User: The target is the aminotransferase class I/class II large domain-containing protein from a Dehalococcoidia bacterium.

Target sequence: MMEKFRIRRKIVHEGLNSIEGIDCRLPLGAFYAFPNISGTGLTSSEFAGKAFDEYGVALLSGTAFGKYGDNYIRISFANSEDNLSLAIDRLSKMIKDLH

Starting minibinder sequence: QNSIEEILSFLQAPDSPEANVVVLNEKERKLVRALREEFKKAGLDFSTEQMQALVIRLYENGGNLEKALEKALKELEEQ

A model of the two together, with the target as the first chain:
Amino acid sequence: MMEKFRIRRKIVHEGLNSIEGIDCRLPLGAFYAFPNISGTGLTSSEFAGKAFDEYGVALLSGTAFGKYGDNYIRISFANSEDNLSLAIDRLSKMIKDLH
Amino acid sequence: QNSIEEILSFLQAPDSPEANVVVLNEKERKLVRALREEFKKAGLDFSTEQMQALVIRLYENGGNLEKALEKALKELEEQ
């Protein structure tokens, strides 16, 4: 289990940082990443809404954290490696399609 | 197990679910759209954000999103 968790964490951390406009600091603990998506030109609500409606990725905007969450999303590692990789791929495509 | 009452509870919950990422396949995306449309016919126009929260909560509660959505649609269509 610990090895699978470590792999999932790596997929999410490295995958998110490969997307233009996303800056994800290494999580210090817990089961979540908090990528900063402000470099994409989207608010966290726009990012989350577009991901869901157009790319089939359900995730929550960081607005649940008040004003500090407007530039962030929160992503759990509690999913399969394949699903995390697919989510990252779809978000990458979403950002490419903005240009 | 997932009744219309539970789904309405998830759609109308005031708090945010756990921040999980859920990837929908094509069938699940179609089921989500169909469910939203059925609620809209009943006068309940849920936002994209509410539908996202529903999907995440269904995933966290049981992990079988397709089954949950299909059951809810069947119950709505039978009303």
């Amino acid at each position: 289990m610990m090895e699978k968790f470590r792999i999932r964490r790596k997929i999410v951390h490295e995958g998110l940082n490969s997307i233009e406009g996303i800056d994800c600091r290494l999580p210090l603990g817990a089961f979540y990443a908090f990528p900063n998506i402000s470099g994409t030109g989207l608010t966290s609500s726009e990012f989350a809404g577009k991901a869901f409606d157009e790319y089939g990725v359900a995730l929550l905007s960081g607005t649940a954290f008040g004003k500090y969450g407007d530039n962030y999303i929160r992503i759990s590692f509690a999913n399969s490696e394949d699903n995390l990789s697919l989510a990252i791929d779809r978000l990458s495509k979403m950002i490419k399609d903005l240009h | 197990q997932n009744s219309i009452e539970e789904i309405l509870s998830f759609l109308q919950a005031p708090d945010s679910p756990e921040a999980n990422v859920v990837v929908l396949n094509e069938k699940e995306r179609k089921l989500v759209r169909a469910l939203r449309e059925e609620f809209k016919k009943a006068g309940l126009d849920f936002s994209t954000e509410q539908m996202q929260a529903l999907v995440i909560r269904l995933y966290e509660n049981g992990g079988n999103l397709e089954k949950a959505l299909e059951k809810a649609l069947k119950e709505l269509e039978e009303q």

Advisor: The structures and outcomes discussed here are computed predictions, plausible but not verified by measurement.

User: What do p.Pro17Ala, p.Glu18Asn and p.Arg29Val do to the starting binder?

Advisor: They give a predicted loss. Originally, loop residues Pro17 and Glu18 meet target Leu60 and Tyr32, while Arg29 in helix 2 rests on target Gly56. The mutant cannot be placed reliably, so the cause is unclear. The starting binder remains the parent sequence, which only a gain replaces.

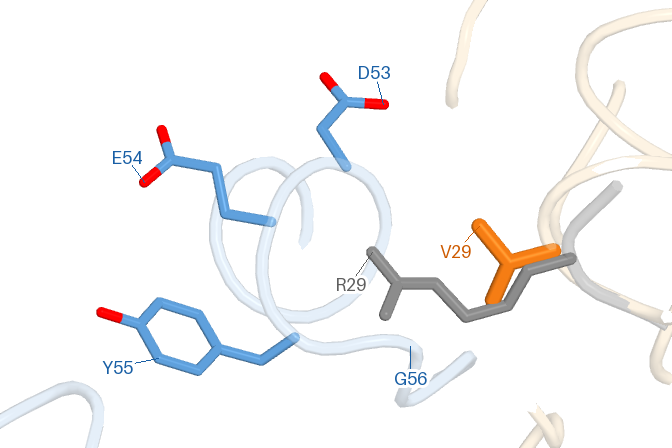
Binder mutation p.Arg29Val, old side chain gray and new orange, with target Asp53, Glu54, Tyr55 and Gly56 in blue. Each close-up shows one of several predicted models, with close polar atoms joined by dashes; the discussion ignores those that don't recur across predictions.

User: What about p.Leu24Ser alone?

Advisor: This design is predicted to bind far more weakly. Loop residue Leu24 lies against target Phe52 and Gly56, and its backbone hydrogen-bonds to target Gly56 and Arg90. No dependable pose emerges with serine, which is probably too small and polar to cover the aromatic ring.

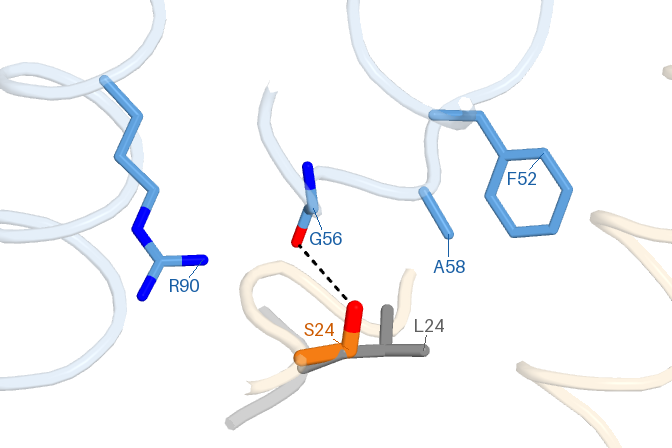
Binder mutation p.Leu24Ser with target Phe52, Gly56, Ala58 and Arg90.

User: And p.Ser16Leu, p.Val22Met, p.Gln52Thr and p.Tyr59Asp?

Advisor: Predicted binding is about unchanged, so the parent sequence stays. In the loop, Leu16 reaches target Ala64 and Met22 keeps the backbone bond to target Ala58. In helix 3, Thr52 trades hydrogen bonds to the target backbone for contact with that same alanine, while Asp59 loses tyrosine's bond to target Asn79. These effects may cancel.

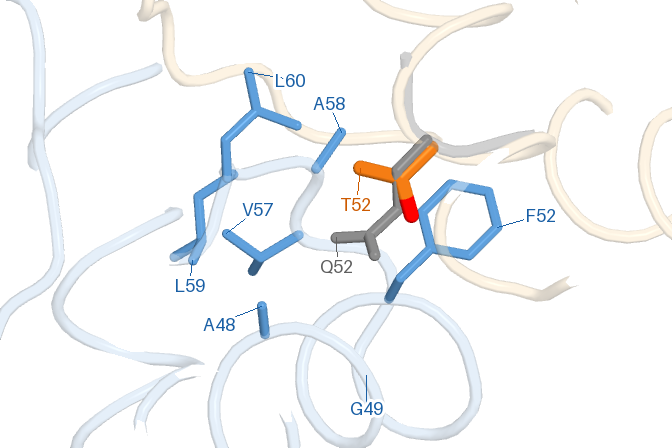
Binder mutation p.Gln52Thr with target Ala48, Phe52, Ala58 and Leu59.

User: How do p.Asn20Leu, p.Val23Pro and p.Gln52Ala fare?

Advisor: They bring a predicted gain and enter the parent sequence. Leu20 packs against target Ala78, where asparagine bonded to the backbone. Pro23 keeps target Leu86 and Ala87 and exchanges Arg90 for Asn83. Ala52 gives up glutamine's hydrogen bonds but still touches target Phe52, and binder Tyr59 adds a bond to target Asn83. Nonpolar packing and a stiffer loop may help, though no single mutation can be credited.

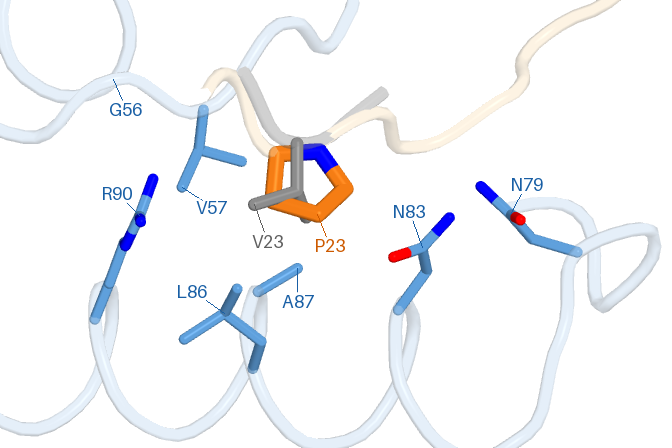
Binder mutation p.Val23Pro with target Asn83, Leu86, Ala87 and Arg90.

User: What does p.Gln12Lys do?

Advisor: The design is predicted to bind more tightly, and Lys12 is carried forward. Neither glutamine nor lysine makes a lasting target contact from this spot in helix 1, so the contacts do not explain the result.

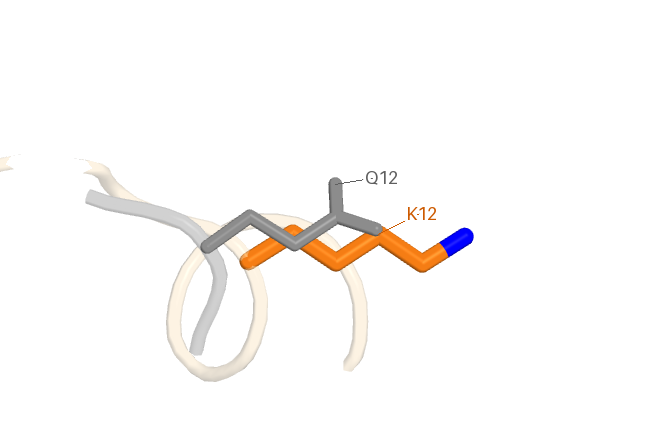
Binder mutation p.Gln12Lys, with no target residue near enough to draw.

User: What about p.Glu18Asp, p.Val22Ala, p.Glu49Asp and p.Met51Leu?

Advisor: The result is a large predicted loss. In helix 3, Asp49 drops glutamate's hydrogen bond to target Ser61, while Leu51 stays on target Phe52. In the loop, Asp18 still only grazes target Leu60, and Ala22 retains the backbone bond to target Ala58. The missing bond may contribute, as may alanine's lower preference for an extended backbone.

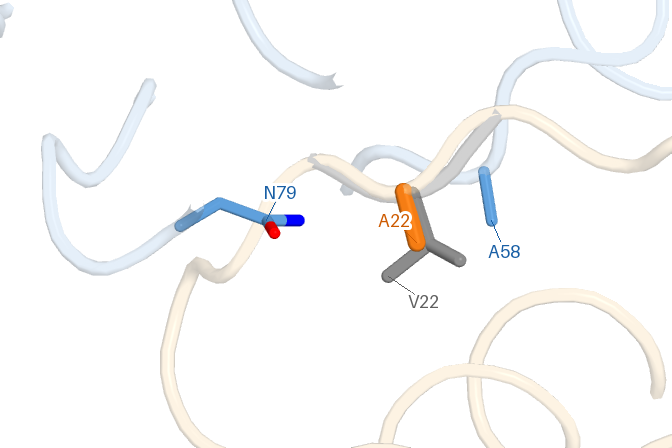
Binder mutation p.Val22Ala with target Ala58 and Asn79.

User: How does p.Leu24Thr compare with the parent sequence?

Advisor: It is predicted to bind more weakly. Threonine keeps the backbone bonds to target Gly56 and Arg90 and even adds a side-chain bond to Gly56. However, it no longer covers target Phe52, and binder Pro23 leaves target Ala87. As with serine, a small polar group seems a poor substitute for leucine's fit against the ring.

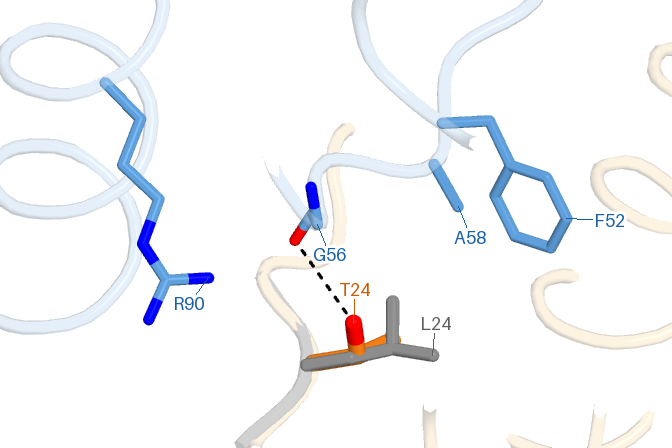
Binder mutation p.Leu24Thr with target Phe52, Gly56, Ala58 and Arg90.

User: And p.Pro17Leu, p.Ala19Gln, p.Leu20Met and p.Pro23Trp?

Advisor: Together they cause a large predicted loss. In the parent sequence, these loop residues lie along target Leu60, Arg74, Ala78 and the helix carrying Leu86. Tryptophan may be too bulky for proline's place against that helix, but there is no trustworthy pose to show it.

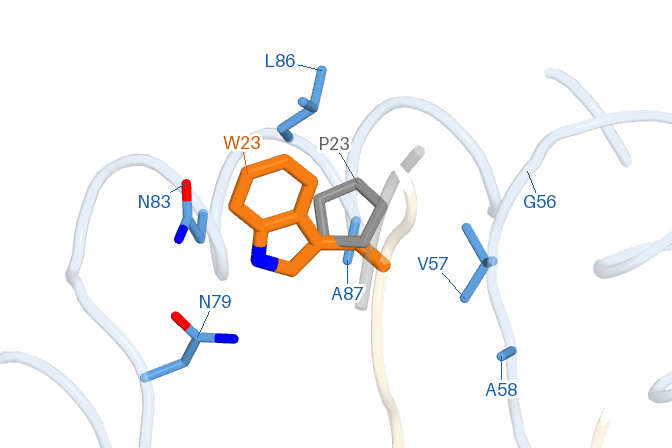
Binder mutation p.Pro23Trp with target Asn83, Leu86 and Ala87.

User: What happens with p.Ser16Ala, p.Ala19Gln, p.Glu49Leu and p.Ala53Ile?

Advisor: This design is predicted to bind much more weakly. Ala16 and Gln19 reach target Phe65, and Ile53 in helix 3 settles on target Leu60. Yet Gln19 loses the backbone pairing with target Ser76, bonding to the backbone of Arg74 instead. Leu49 cannot bond to target Ser61, and binder Leu24 shifts off target Phe52. The added packing apparently fails to compensate.

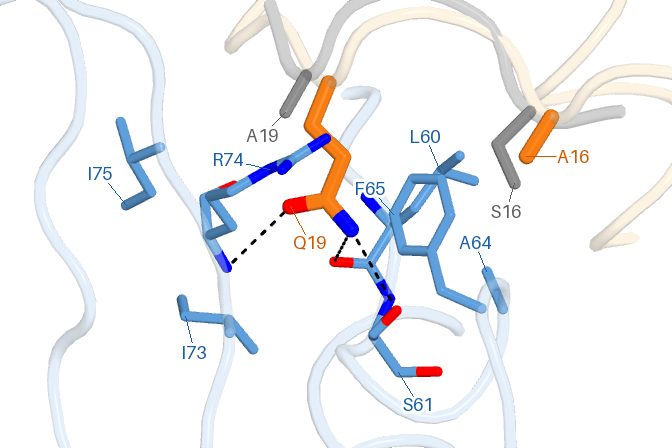
Binder mutations p.Ala19Gln and p.Ser16Ala with target Leu60, Phe65 and Arg74.

User: What about p.Pro17Ser, p.Ala42Val, p.Thr48Ser and p.Asn61Glu?

Advisor: A predicted gain makes this the new parent sequence. Ser48 in helix 3 keeps the hydrogen bond to target Asp53 while leaving Phe52, and Ser17 only brushes target Leu60, where proline packed. Binder Glu49 and Ala52 now pack against target Ser45 and Ala58, respectively, so helix 3 may sit more snugly. Val42 and Glu61 make no stable target contact, and each mutation's share is unknown.

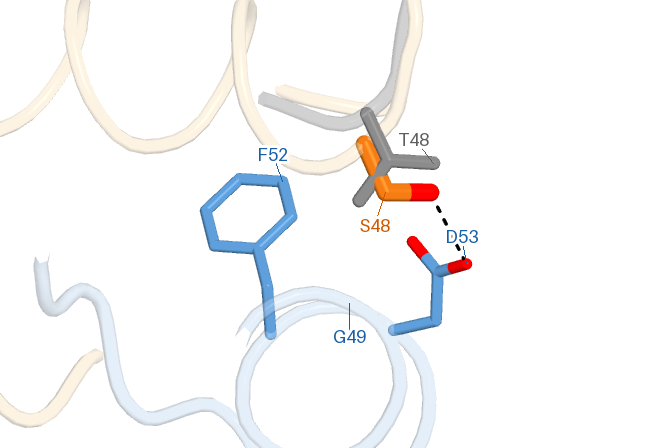
Binder mutation p.Thr48Ser with target Gly49, Phe52 and Asp53.

User: And p.Met51Val alone?

Advisor: That is a predicted loss. Both side chains touch target Phe52 from helix 3, so the contacts give no clear reason. Long, flexible methionine may fit the ring better, and beta-branched valine is generally less suited to a helix.

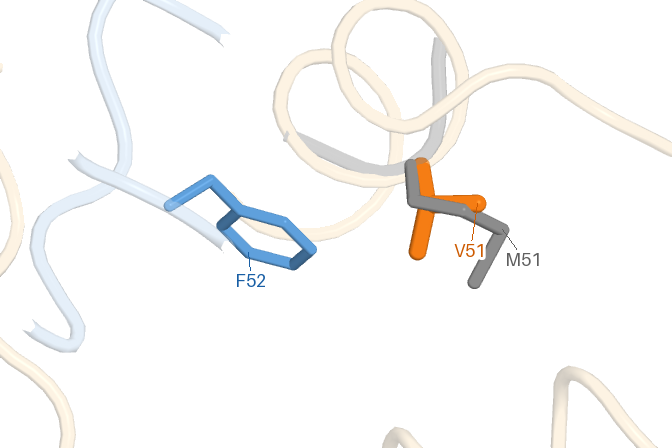
Binder mutation p.Met51Val with target Phe52.

User: What do p.Gln1Pro, p.Ile4Met and p.Glu75Gln do?

Advisor: They leave predicted binding much the same and are not kept. These positions, at the binder's N terminus and in helices 1 and 4, have no persistent contact with the target before or after.

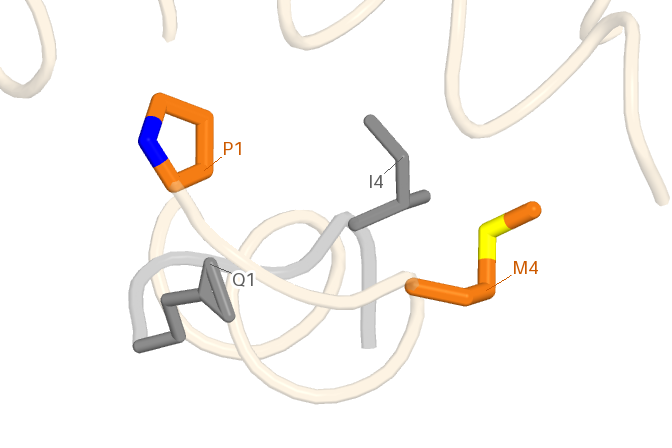
Binder mutations p.Gln1Pro and p.Ile4Met, with the old binder overlaid on the new pose and no target residue near enough to draw.

User: How about p.Ala19Asp, p.Pro23Leu and p.Val32Ala?

Advisor: The predicted loss is large. Asp19 adds a salt bridge to target Arg74, and Leu23 extends to target Val57 and Arg90. But Ala32 in helix 2 scarcely reaches target Phe52, which valine covered, and binder Tyr59 parts from target Asn79. Those older contacts may matter more than the new ones.

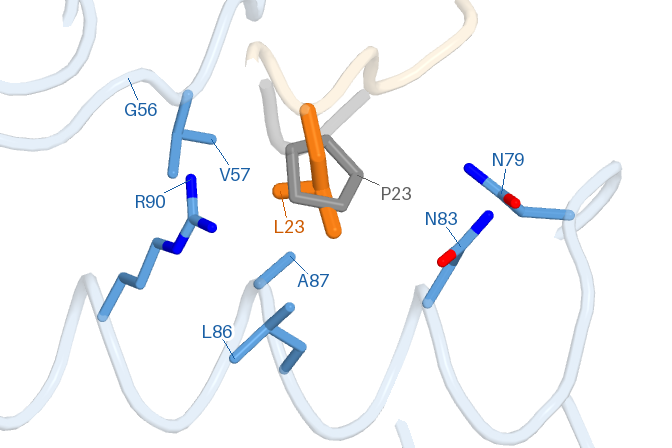
Binder mutation p.Pro23Leu with target Val57, Asn83, Leu86, Ala87 and Arg90.

User: And p.Ala19Lys, p.Val22Ala, p.Leu24Phe and p.Ser48Arg?

Advisor: The design is predicted to bind far more weakly, and its placement is uncertain. The parent sequence pairs the backbones of Ala19, Val22 and Leu24 with target Ser76, Ala58 and Gly56, while binder Ser48 sits against target Gly49. Lysine might repel target Arg74, and the larger residues at 24 and 48 might crowd the interface.

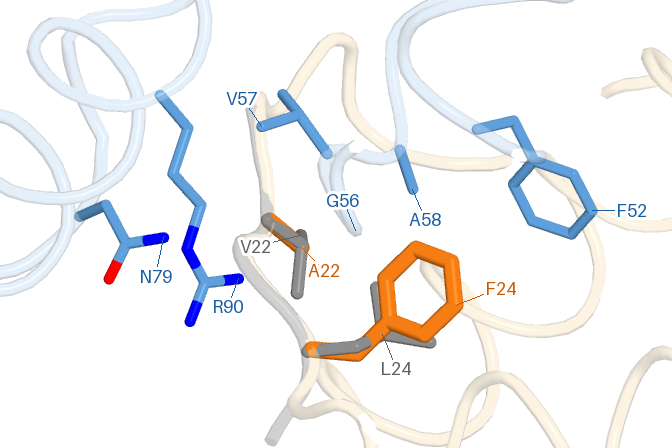
Binder mutations p.Leu24Phe and p.Val22Ala with target Phe52, Gly56, Ala58 and Arg90.

User: What comes of p.Ala19Ser, p.Arg29His and p.Ser48Thr?

Advisor: They produce a predicted loss. Ser19 adds a hydrogen bond to target Arg74, and Thr48 regains target Phe52. His29 bonds to the backbone of target Phe52 but gives up arginine's bonds to the backbones of target Asp53 and Glu54. Binder Arg36 also loses its salt bridge to target Asp53, although binder Arg33 picks up that residue's backbone. Rearranging this polar network may be the cost.

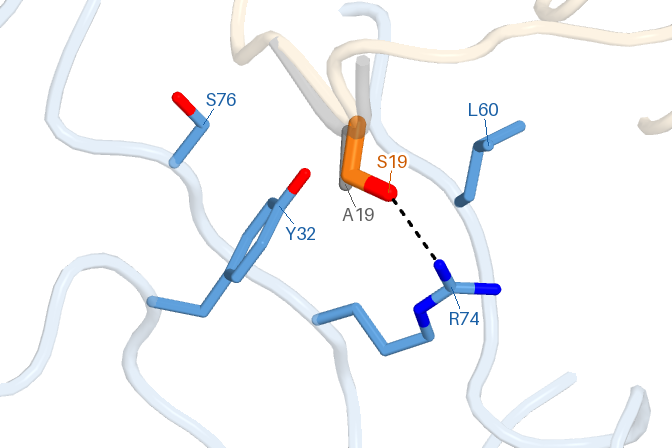
Binder mutation p.Ala19Ser with target Tyr32, Leu60, Arg74 and Ser76.

User: What about p.Ser17Arg, p.Pro23Leu and p.Ala52Glu?

Advisor: A large predicted loss follows, without a reliable pose. In the parent sequence, Ser17 hardly meets the target, Pro23 rests on a target helix, and Ala52 tucks against target Phe52 and Ala58. Burying a charge on that nonpolar patch is a plausible problem, as is losing proline's rigidity.

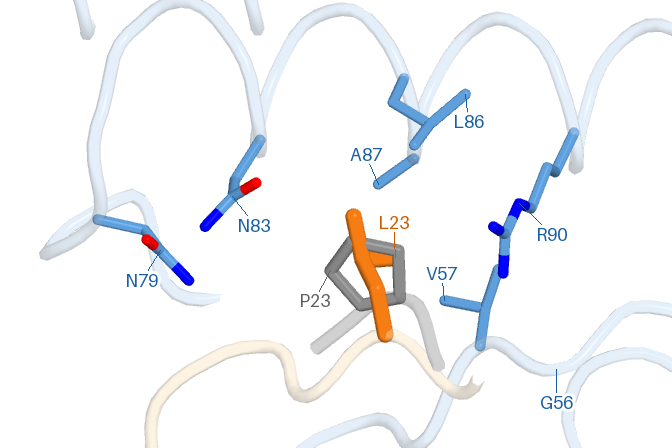
Binder mutation p.Pro23Leu with target Asn83, Leu86 and Ala87.

User: How does p.Ile56Leu fare?

Advisor: It is predicted to bind more weakly. Either isomer lies on target Ala58, Leu59 and Leu60 from helix 3. With leucine, binder Val21 gains target Leu59, but binder Tyr59 stops packing against target Asn79. The different branching may alter how nearby residues sit.

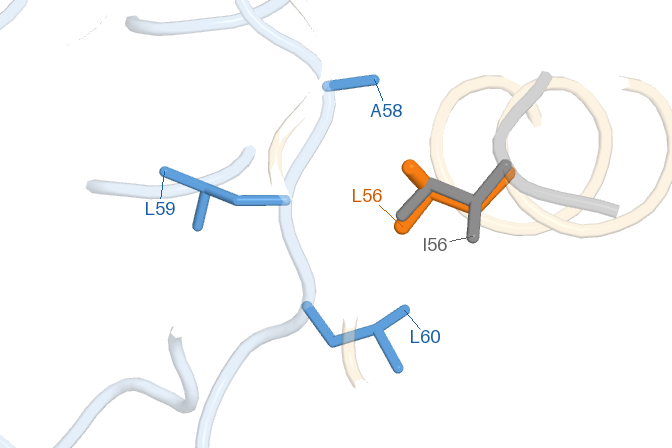
Binder mutation p.Ile56Leu with target Ala58, Leu59 and Leu60.

User: And p.Glu18Met, p.Leu20Arg, p.Glu49Asp and p.Ala52Tyr?

Advisor: This combination gives a large predicted loss. Met18 forfeits the hydrogen bond to target Tyr32, and Asp49 holds target Ser61 but loses Ser45. Arg20 adds a bond to the backbone of target Ala78. Tyr52 leaves target Phe52 and spreads over Leu59 and Leu60. Its bulk may displace helix 3, since binder Ser48 and Val55 also lose contacts.

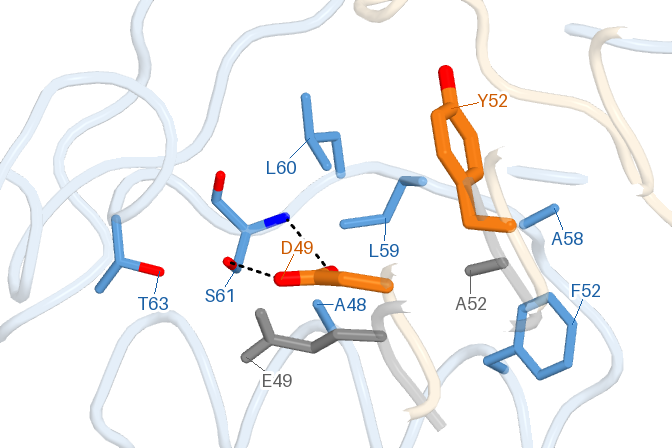
Binder mutations p.Glu49Asp and p.Ala52Tyr with target Phe52, Ala58, Leu59, Leu60 and Ser61.

User: What do p.Ala19Phe, p.Leu20Ile and p.Arg29Ile do?

Advisor: The design is predicted to bind more weakly. Phe19 keeps its backbone pairing and adds packing on target Tyr32, Ile75 and Ser76, while Ile20 stays on target Ala78. Ile29 cannot make arginine's bonds to the backbones of target Asp53 and Glu54, which may outweigh the extra packing.

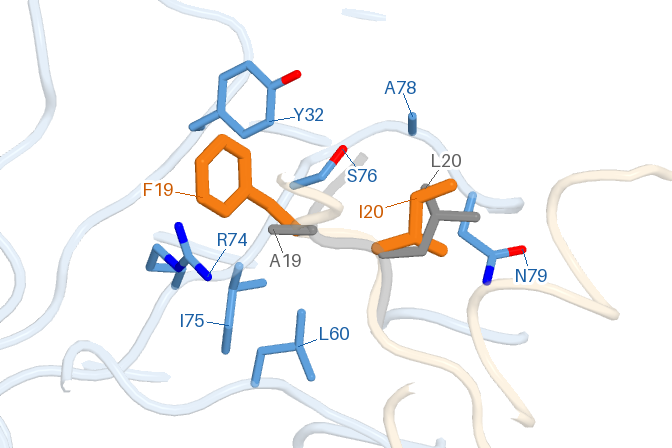
Binder mutations p.Ala19Phe and p.Leu20Ile with target Tyr32, Arg74, Ile75, Ser76 and Ala78.

User: Which design is best overall?

Advisor: It is the one carrying p.Gln12Lys, p.Pro17Ser, p.Asn20Leu, p.Val23Pro, p.Ala42Val, p.Thr48Ser, p.Gln52Ala and p.Asn61Glu, which is predicted to bind far more tightly than the starting binder.

Final sequence: QNSIEEILSFLKAPDSSEALVVPLNEKERKLVRALREEFKKVGLDFSSEQMAALVIRLYEEGGNLEKALEKALKELEEQ

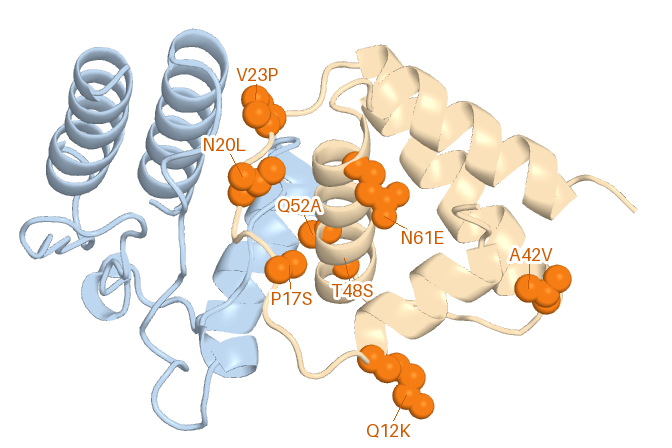
The final complex, target pale blue and binder pale orange, with side chains that differ from the start as orange spheres.

User: What does this target want from a binder?

Advisor: The predictions favor a loop whose backbone pairs with target Ser76, Ala58 and Gly56 through binder positions 19, 22 and 24. They also favor nonpolar cover for target Phe52, from binder Leu24, Val32, Met51, Ala52 and Val55, with Ile56 lying across target residues 58 to 60. Single mutations support Leu24, Met51 and Ile56 most directly.

Evidence elsewhere comes from combined mutations and is less certain. It points to alanine at binder positions 19 and 52, leucine at 20 and proline at 23. Around the edge, it favors polar partners: Glu18 for target Tyr32, Arg29, Arg36 and Ser48 for target Asp53, Glu49 for target Ser45 and Ser61, and Tyr59 for target Asn79 and Asn83.

The predictions disfavor small polar residues at binder position 24, bulky or charged ones at 19 and 52, large ones at 23, and replacing Arg29 or Glu49. They also disfavor adding contacts at the edge while disturbing the backbone pairing or the close fit around target Phe52.